# Fitting a nanobody to a mixed surface on thioredoxin

A patch that interleaves oily and polar groups is awkward to bind: a partner must cover the hydrocarbon while replacing the hydrogen bonds that nearby polar atoms would otherwise make with water. Our site, on a thioredoxin from Actinomycetes, is such a patch, with phenylalanines and valines among carboxylates, a glutamine and accessible backbone. The binder is a 113-residue nanobody. Every verdict on binding comes from a calculation on a predicted structure, and nothing here is measured.

Target sequence: MSDHATVTVTDDSFQDDVVSSNKPVLVDFWATWCGPCKMVAPVLEEIAKDHGDALTIAKLDVDANPETARAFQVTSIPTLILFQNGEATKRIVGAKSKSALLRELDGVV

Starting nanobody: QVQLVESGGGLVQPGRSLRLSCAASGYTSDILQMAWYRQAPGKQRELVASISRSGSTYYADSVKGRFTISRDNGKNTVYLQMNSLKPEDTAVYYCNVQYGQYWGQGTQVTVSS

In silico complex, binder last:
């Protein structure tokens, strides 16, 4: 297992996982039925391995955790939301290549 | 439209206390998180305290032991009890809900002799 594996977050753990983090947290809103989410997952695992000292990659299943998905008005998946210092600061909608995601995270990683 | 109304700011002497309140209205879903941020002139806004719907709390190191965040879920209201105030606590305090999605107008807190 990688030292910088992705972490699972839930409706109940979200504040603790996001607000208490010493690093920016990129949360992947996904579901098991979502084909594009499956394409993004290995890219996110690579980023977690390469940049885990600067960024935490978290995953939230929208079917199991509807309260958080609703709170951020996540109406399509995958949606990635970056949290910094307790605030949502960037939203990335749709499946993206590794290079596109790293470009969106410029200044973070 | 979500509206946040802060109250309770003011001018106080060092060592004194203030209690801030912020009522949230105009939303259609549960408020999962409520928080207080502050911004001093020329500085970036910083998170002071955060509280989840279940009551789990977070505090910045600079305020731990002096400030207490609480919420009344029935009134969708968040409070910040600020004890042992210091001049470095001087800032505009902003109510926030849902991890930065909605913000109040801010209330000034000034701690000075």
């Amino acid at each position: 297992m990688s030292d910088h594996a992705t972490v699972t977050v839930t409706d109940d753990s979200f504040q603790d996982d996001v607000v208490s983090s010493n690093k920016p947290v990129l949360v992947d809103f996904w579901a098991t039925w979502c084909g594009p989410c499956k394409m993004v997952a290995p890219v996110l695992e690579e980023i977690a391995k390469d940049h885990g000292d600067a960024l935490t990659i978290a995953k939230l299943d929208v079917d199991a955790n509807p309260e958080t998905a609703r709170a951020f008005q996540v109406t399509s998946i995958p949606t990635l939301i970056l949290f910094q210092n307790g605030e949502a600061t960037k939203r990335i909608v749709g499946a993206k290549s590794k290079s596109a995601l790293l470009r969106e995270l410029d200044g973070v990683v | 439209q979500v509206q946040l109304v802060e109250s309770g700011g003011g001018l106080v002497q060092p060592g004194r206390s203030l209690r801030l309140s912020c009522a949230a209205s105009g939303y259609t879903s549960d408020i999962l998180q409520m928080a207080w941020y502050r911004q001093a002139p020329g500085k970036q806004r910083e998170l002071v305290a955060s509280i989840s719907r279940s009551g789990s709390t977070y505090y910045a190191d600079s305020v731990k032991g002096r400030f207490t965040i609480s919420r009344d879920n029935g009134k969708n209201t968040v409070y910040l009890q600020m004890n042992s105030l210091k001049p470095e606590d001087t800032a505009v305090y902003y109510c926030n809900v849902q991890y930065g999605q909605y913000w109040g107008q801010g209330t000034q807190v000034t701690v000075s002799s």

Numbering runs sequentially along each chain, without an antibody numbering scheme. In the starting model, the nanobody's CDR1 lies against target Glu67 and Ala71, while CDR2 runs mainly along target residues 15 to 20. CDR3 reaches the target's phenylalanines, and the framework meets target residues 85 to 87. Each candidate is built from and compared with the working design, the best one so far. All substitutions are in the nanobody.

## 1. Gln101Val

With Gln101Val in CDR3, predicted binding is much weaker. The glutamine hydrogen-bonds to the backbone of target Ala71 and rests against Phe72, whereas the valine candidate has no reliable docked position. Valine is shorter and has no polar side-chain atoms, so lost reach and hydrogen bonding are plausible causes.

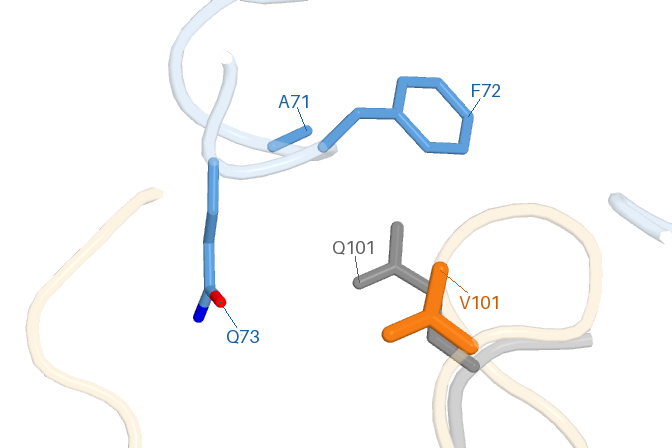
Gln101Val beside target Ala71, Phe72 and Gln73, with the old side chain gray, the new one orange and target residues blue, as in all close-ups. Only one of the repeated predictions is pictured each time, with dashes for its possible hydrogen bonds; the text goes by what most predictions agree on, which may be fewer bonds.

## 2. Tyr99Trp

Tyr99Trp, also in CDR3, is predicted to diminish binding sharply. The tyrosine nestles among target Phe14, Gln15, Val19, Phe72 and Phe83, hydrogen-bonds to the Gln15 backbone, and pairs its own backbone with that of Ala88. With tryptophan the model cannot settle on a complex. The larger ring may fit poorly, and it lacks the hydroxyl.

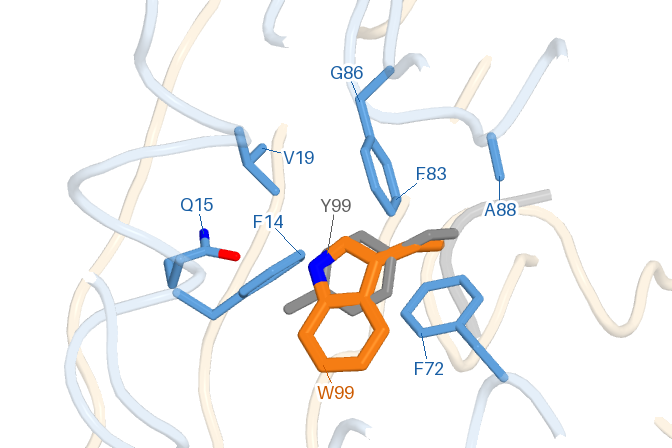
Tyr99Trp among target Phe14, Gln15, Val19, Phe72 and Phe83.

## 3. Tyr99Leu

The modelled interaction gets far weaker with Tyr99Leu. Leucine suits oily surroundings in principle, but it offers neither tyrosine's flat ring nor its polar tip, and no convincing complex forms. Hydrophobicity alone appears insufficient here.

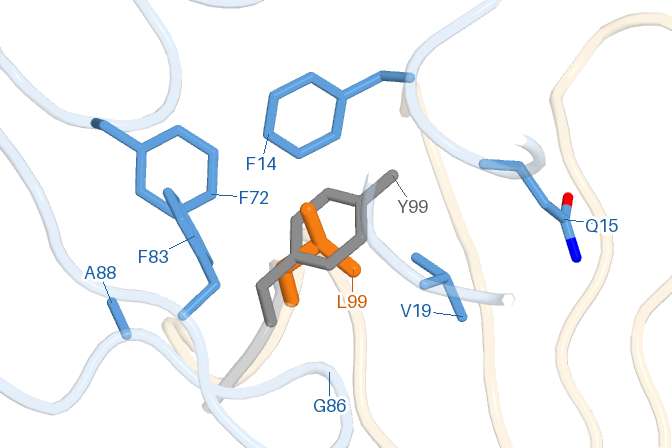
Tyr99Leu with target Phe14, Val19, Phe72 and Phe83.

## 4. Tyr99Gln

Tyr99Gln makes predicted binding much weaker and leaves the docking uncertain. Glutamine can hydrogen-bond, but its amide is probably a poor replacement for an aromatic ring against the target's phenylalanines.

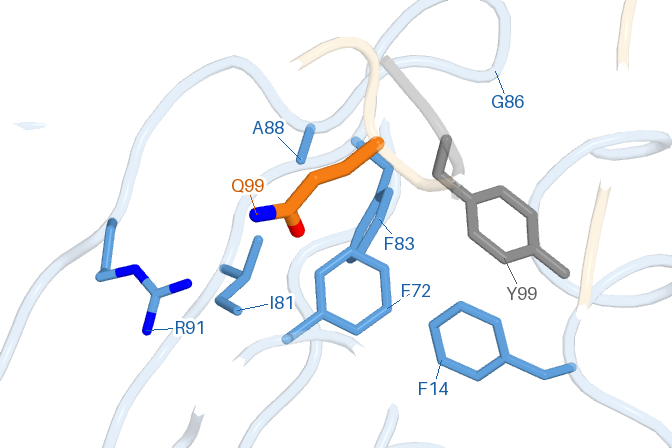
Tyr99Gln laid onto the earlier design's pose, near target Phe14, Phe72, Ile81 and Phe83.

## 5. Ser52Gly and Gly100Asn

Combining Ser52Gly in CDR2 with Gly100Asn in CDR3 gives weaker predicted binding. Ser52 lies against target Gln15 and bonds to it through the backbone, while Gly52 only grazes it. Gly100 skims target Gly86 and Glu87, and Asn100 finds no lasting partner.

The nanobody shifts, gaining contacts with target Asp11, Asp12 and Asp16. In exchange, its framework loses the Tyr37 hydrogen bonds to the backbone of target Asn85 and Gly86, and the Arg45 salt bridge to target Glu87. Either substitution could be responsible.

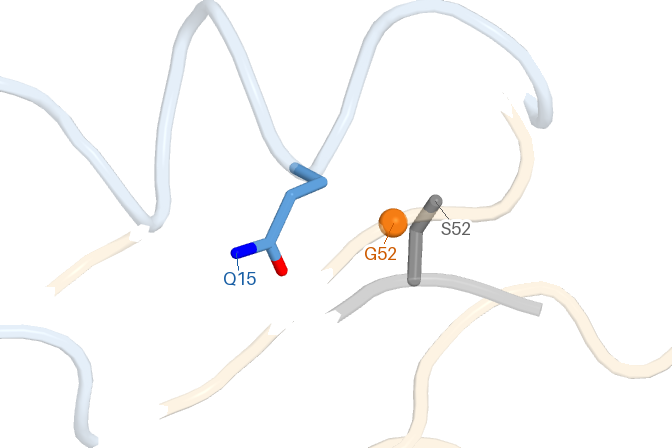
Ser52Gly next to target Gln15.

## 6. Ser50Arg and Tyr99Glu

Ser50Arg in CDR2, together with Tyr99Glu, is predicted to diminish binding greatly. No dependable arrangement replaces Ser50's hydrogen bond to target Gln15 or the contacts of Tyr99. Burying a carboxylate among phenylalanines should be costly, but the arginine could also be at fault.

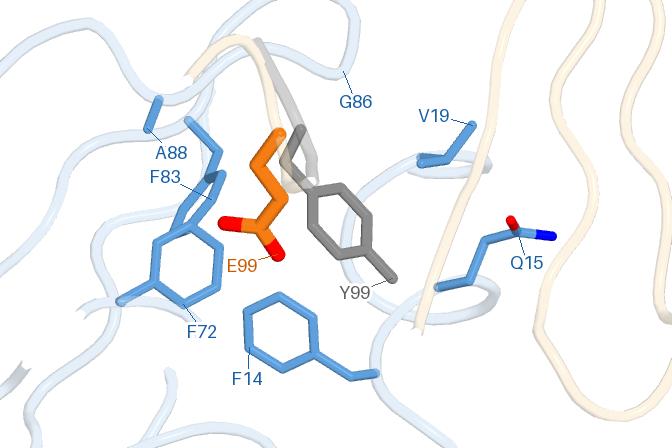
Tyr99Glu laid onto the earlier design's pose, among target Phe14, Gln15, Phe72 and Phe83.

## 7. Ser50Arg

On its own, Ser50Arg also leaves predicted binding far weaker, with no well-defined complex. The arginine is therefore enough to cause a loss like the previous one. Serine bonds to target Gln15 at close range, where a long, charged side chain probably has too little room.

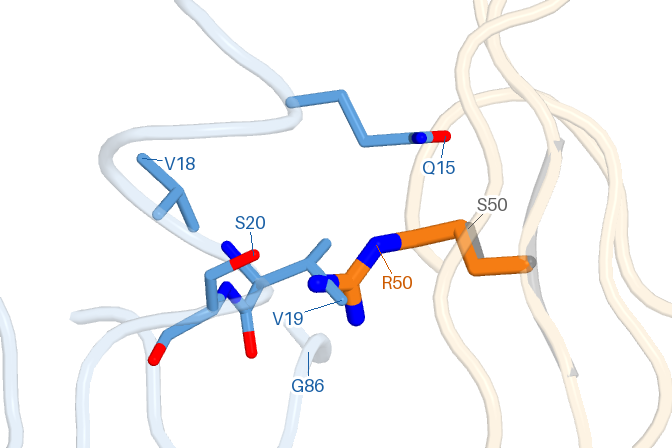
Ser50Arg laid onto the earlier design's pose, near target Gln15, Val18, Val19 and Ser20.

## 8. Tyr99Ala and Gln101Pro

When Tyr99Ala is paired with Gln101Pro, the modelled interaction gets much weaker and the chains find no consistent fit. Alanine removes the ring that sits among the target's phenylalanines. Proline removes the amide beside target Ala71 and constrains the loop. Their shares of the loss cannot be separated.

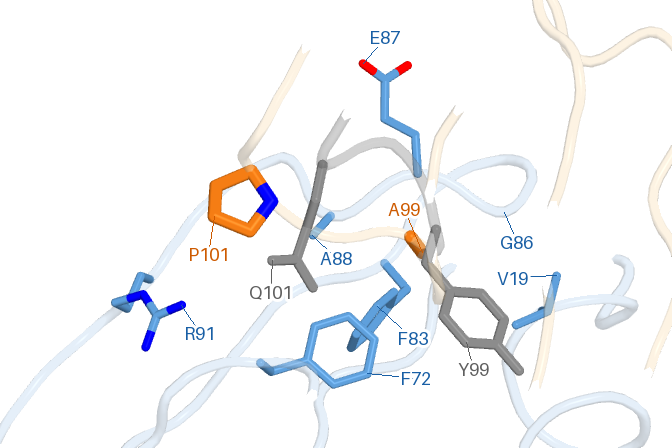
Tyr99Ala and Gln101Pro with target Val19, Phe72, Phe83 and Ala88.

## 9. Ile51Ser and Tyr99Asn

Predicted binding is far weaker for Ile51Ser, in CDR2, with Tyr99Asn. Ile51 bonds to target Gln15 through its backbone, which serine could in principle still do, but this candidate cannot be placed with confidence. Losing the tyrosine may be explanation enough, so we learn little about Ser51.

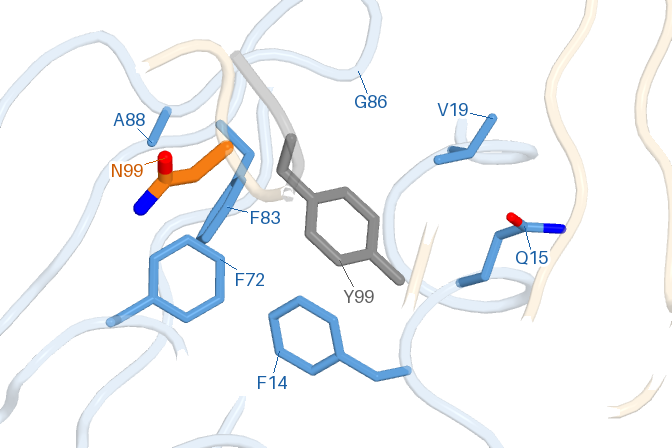
Tyr99Asn laid onto the earlier design's pose, among target Phe14, Gln15, Val19 and Phe72.

## 10. Ser52Tyr

Ser52Tyr is predicted to diminish binding severely. Serine sits directly against target Gln15 and makes a backbone hydrogen bond to it, while the tyrosine candidate has no credible docking. A bulky ring probably prevents that close approach.

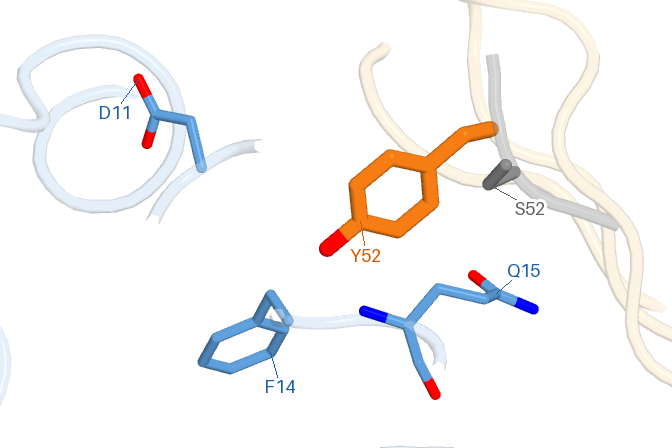
Ser52Tyr near target Asp11, Phe14 and Gln15.

## 11. Arg53Lys

With Arg53Lys in CDR2, predicted binding is stronger. Both side chains form a salt bridge with target Glu67. The other difference is that nanobody Asp30 now lies near Glu67, a like-charge pairing that should be unfavorable. Lysine's compact charged group may suit the geometry, but the contacts do not explain the gain. This becomes the working design.

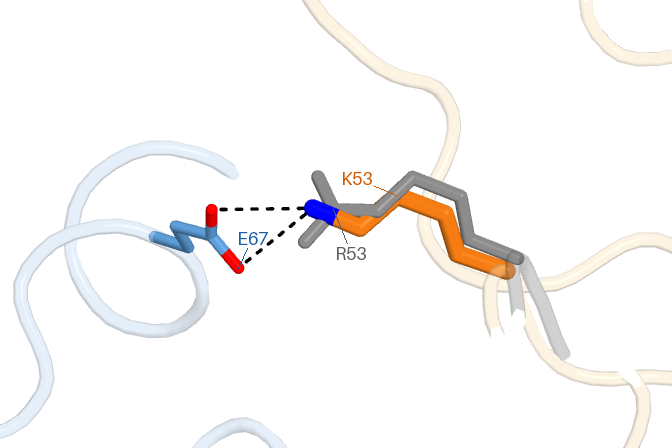
Arg53Lys opposite target Glu67.

## 12. Ile51Val

Ile51Val leaves predicted binding essentially unchanged. The hydrogen bond to target Gln15 survives, as one would expect when it comes from the backbone and the new side chain is so similar. The working design keeps Ile51.

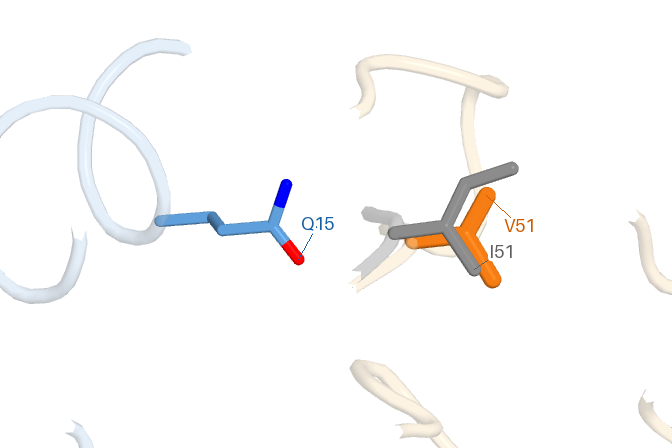
Ile51Val beside target Gln15.

## 13. Gln98Asn

After Gln98Asn in CDR3, the modelled interaction is about the same. Both amides merely brush target Ala71 and Phe72, so shortening the side chain probably costs little. Neighboring Tyr99 gains contact with target Gly86 without evident benefit, and Gln98 stays.

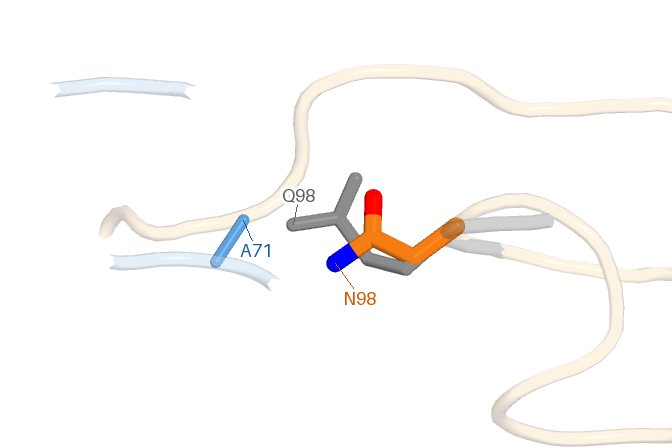
Gln98Asn near target Ala71.

## 14. Tyr99Met

For Tyr99Met, predicted binding is much weaker. Methionine is flexible and usually comfortable against aromatic rings, yet no trustworthy complex emerges. Like leucine, it presumably cannot supply both tyrosine's broad packing and its hydrogen bond to the backbone of target Gln15.

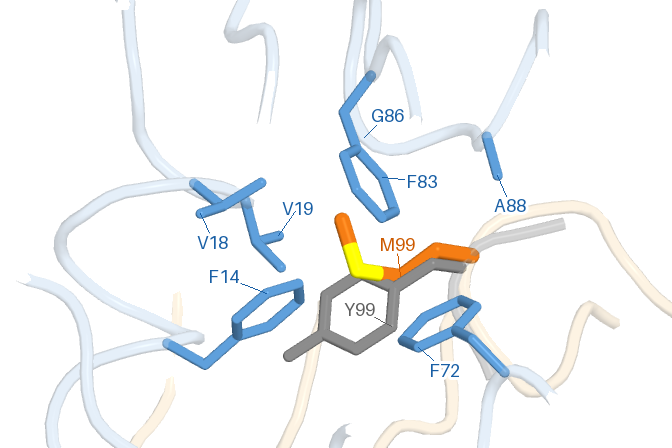
Tyr99Met among target Phe14, Val18, Val19, Phe72 and Phe83.

## 15. Ile51Phe

The modelled interaction gets far weaker with Ile51Phe. The backbone hydrogen bond to target Gln15 gives way to a glancing contact. Since valine preserves that bond, I suspect the larger ring disturbs the nanobody's own packing and displaces the CDR2 backbone.

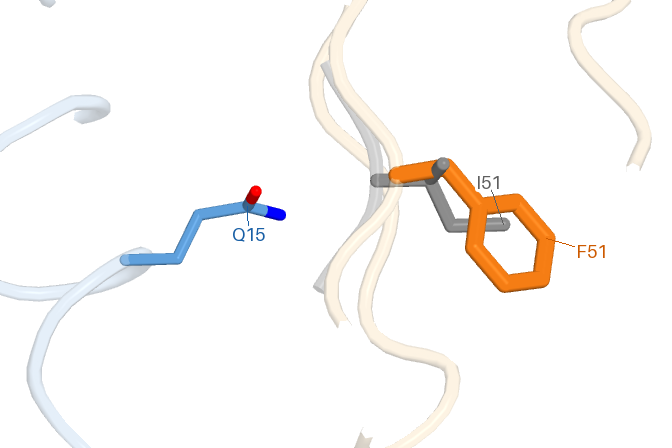
Ile51Phe beside target Gln15.

## 16. Ser52Gly and Ser56Asn

Together, Ser52Gly and Ser56Asn in CDR2 make no appreciable difference to predicted binding. Both positions keep their backbone hydrogen bonds to target Gln15, although Gly52 loses serine's packing against it. Asn56 bonds to target Asp16 as Ser56 does.

Glycine is thus tolerated at 52 in this setting, which casts suspicion on Asn100 in candidate 5 without proving the case. Neither substitution is kept.

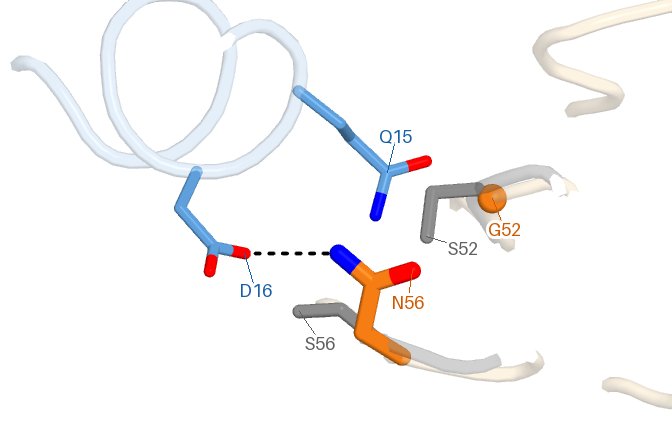
Ser52Gly and Ser56Asn along target Gln15 and Asp16.

## 17. Gly100Val

Gly100Val is predicted to diminish binding drastically. Glycine makes only slight contact with target Gly86 and Glu87, yet valine leaves the docking unresolved. The loop may need glycine's backbone freedom or small size to seat Tyr99, which would also fit the result with Asn100.

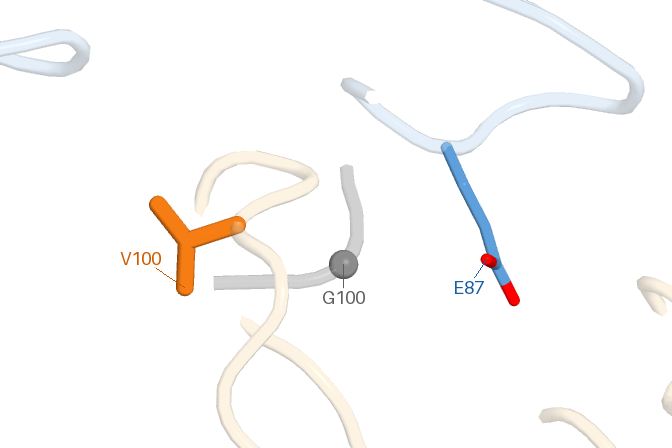
Gly100Val next to target Glu87.

## 18. Tyr58Ile and Gln98Asn

Tyr58Ile in CDR2, combined with Gln98Asn, is predicted to boost binding. Tyr58 leans on target Val19 and Ser20, whereas Ile58 lies against Gln15 and Val19. Asn98 remains peripheral. The nanobody loses Ser56's hydrogen bond to target Asp16, but also sheds the like-charge approach of its Asp30 to target Glu67.

Gln98Asn alone is neutral on this background, so isoleucine is the likelier contributor, perhaps by fitting more snugly against the valine. Both substitutions enter the working design.

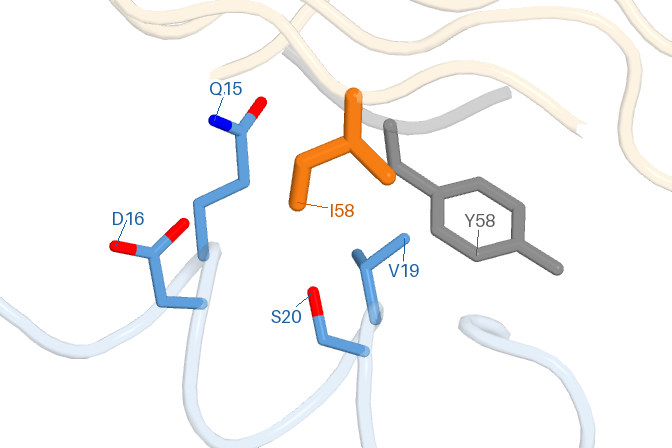
Tyr58Ile with target Gln15, Asp16, Val19 and Ser20.

## 19. Tyr102Val

With Tyr102Val in CDR3, the modelled interaction gets stronger. Tyr102 hydrogen-bonds to target Gln73 in the starting model but has no persistent contact in the working design, and valine has none either. Nanobody Leu32, in CDR1, gains contact with target Thr68. The benefit may be indirect, through a small adjustment of the loops. Val102 is kept.

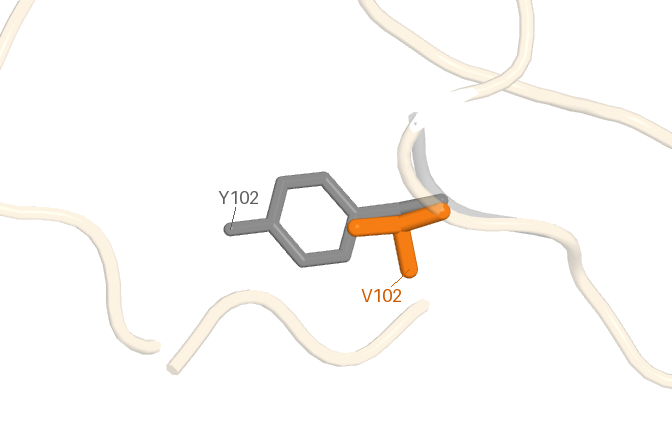
Tyr102Val, with no target residue close enough to be drawn.

## The resulting design and what the target wants

The best design overall carries Arg53Lys, Tyr58Ile, Gln98Asn and Tyr102Val. Its interface is modelled with confidence, and its predicted binding is far stronger than that of the starting nanobody.

Final nanobody: QVQLVESGGGLVQPGRSLRLSCAASGYTSDILQMAWYRQAPGKQRELVASISKSGSTIYADSVKGRFTISRDNGKNTVYLQMNSLKPEDTAVYYCNVNYGQVWGQGTQVTVSS

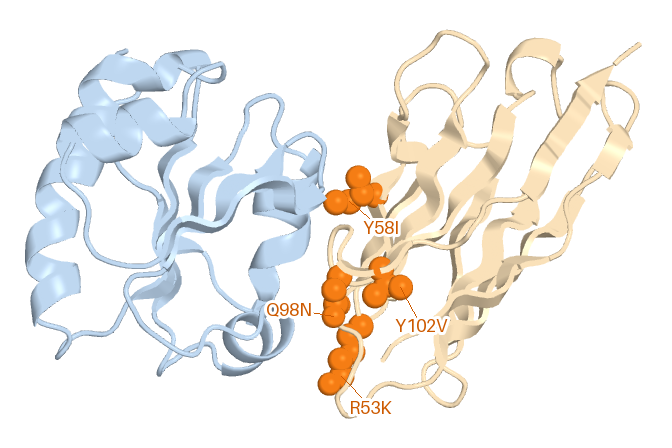
The whole final complex, with the target pale blue, the nanobody pale orange and side chains that differ from the start as orange spheres.

Above all, the predictions favor tyrosine at nanobody position 99, combining an aromatic ring against target Phe14, Val18, Val19, Phe72 and Phe83 with a hydrogen bond to the Gln15 backbone. Larger, aliphatic and polar replacements all fare badly, though phenylalanine is untested. Next to it, they favor keeping Gly100 and Gln101, the latter bonded to the backbone of target Ala71.

Target Gln15 is the other focus, held by nanobody Ser50 and the backbone of residues 51, 52 and 56. Here the models favor small residues at 50 and 52, isoleucine or valine at 51, and probably isoleucine at 58 against target Val19.

Around the rim, predicted binding is better with lysine than arginine at 53, facing target Glu67, and with valine than tyrosine at 102. Nanobody Leu32 covers target Glu67, Thr68 and Ala71, while framework Tyr37, Arg45 and Trp103 gather around target Glu87, with Arg45 supplying the countercharge. These four are never varied, so their best side chains remain unknown. The clearest things to avoid, on these predictions, are replacing Tyr99, putting valine at 100 or 101, and adding bulk at 50 to 52.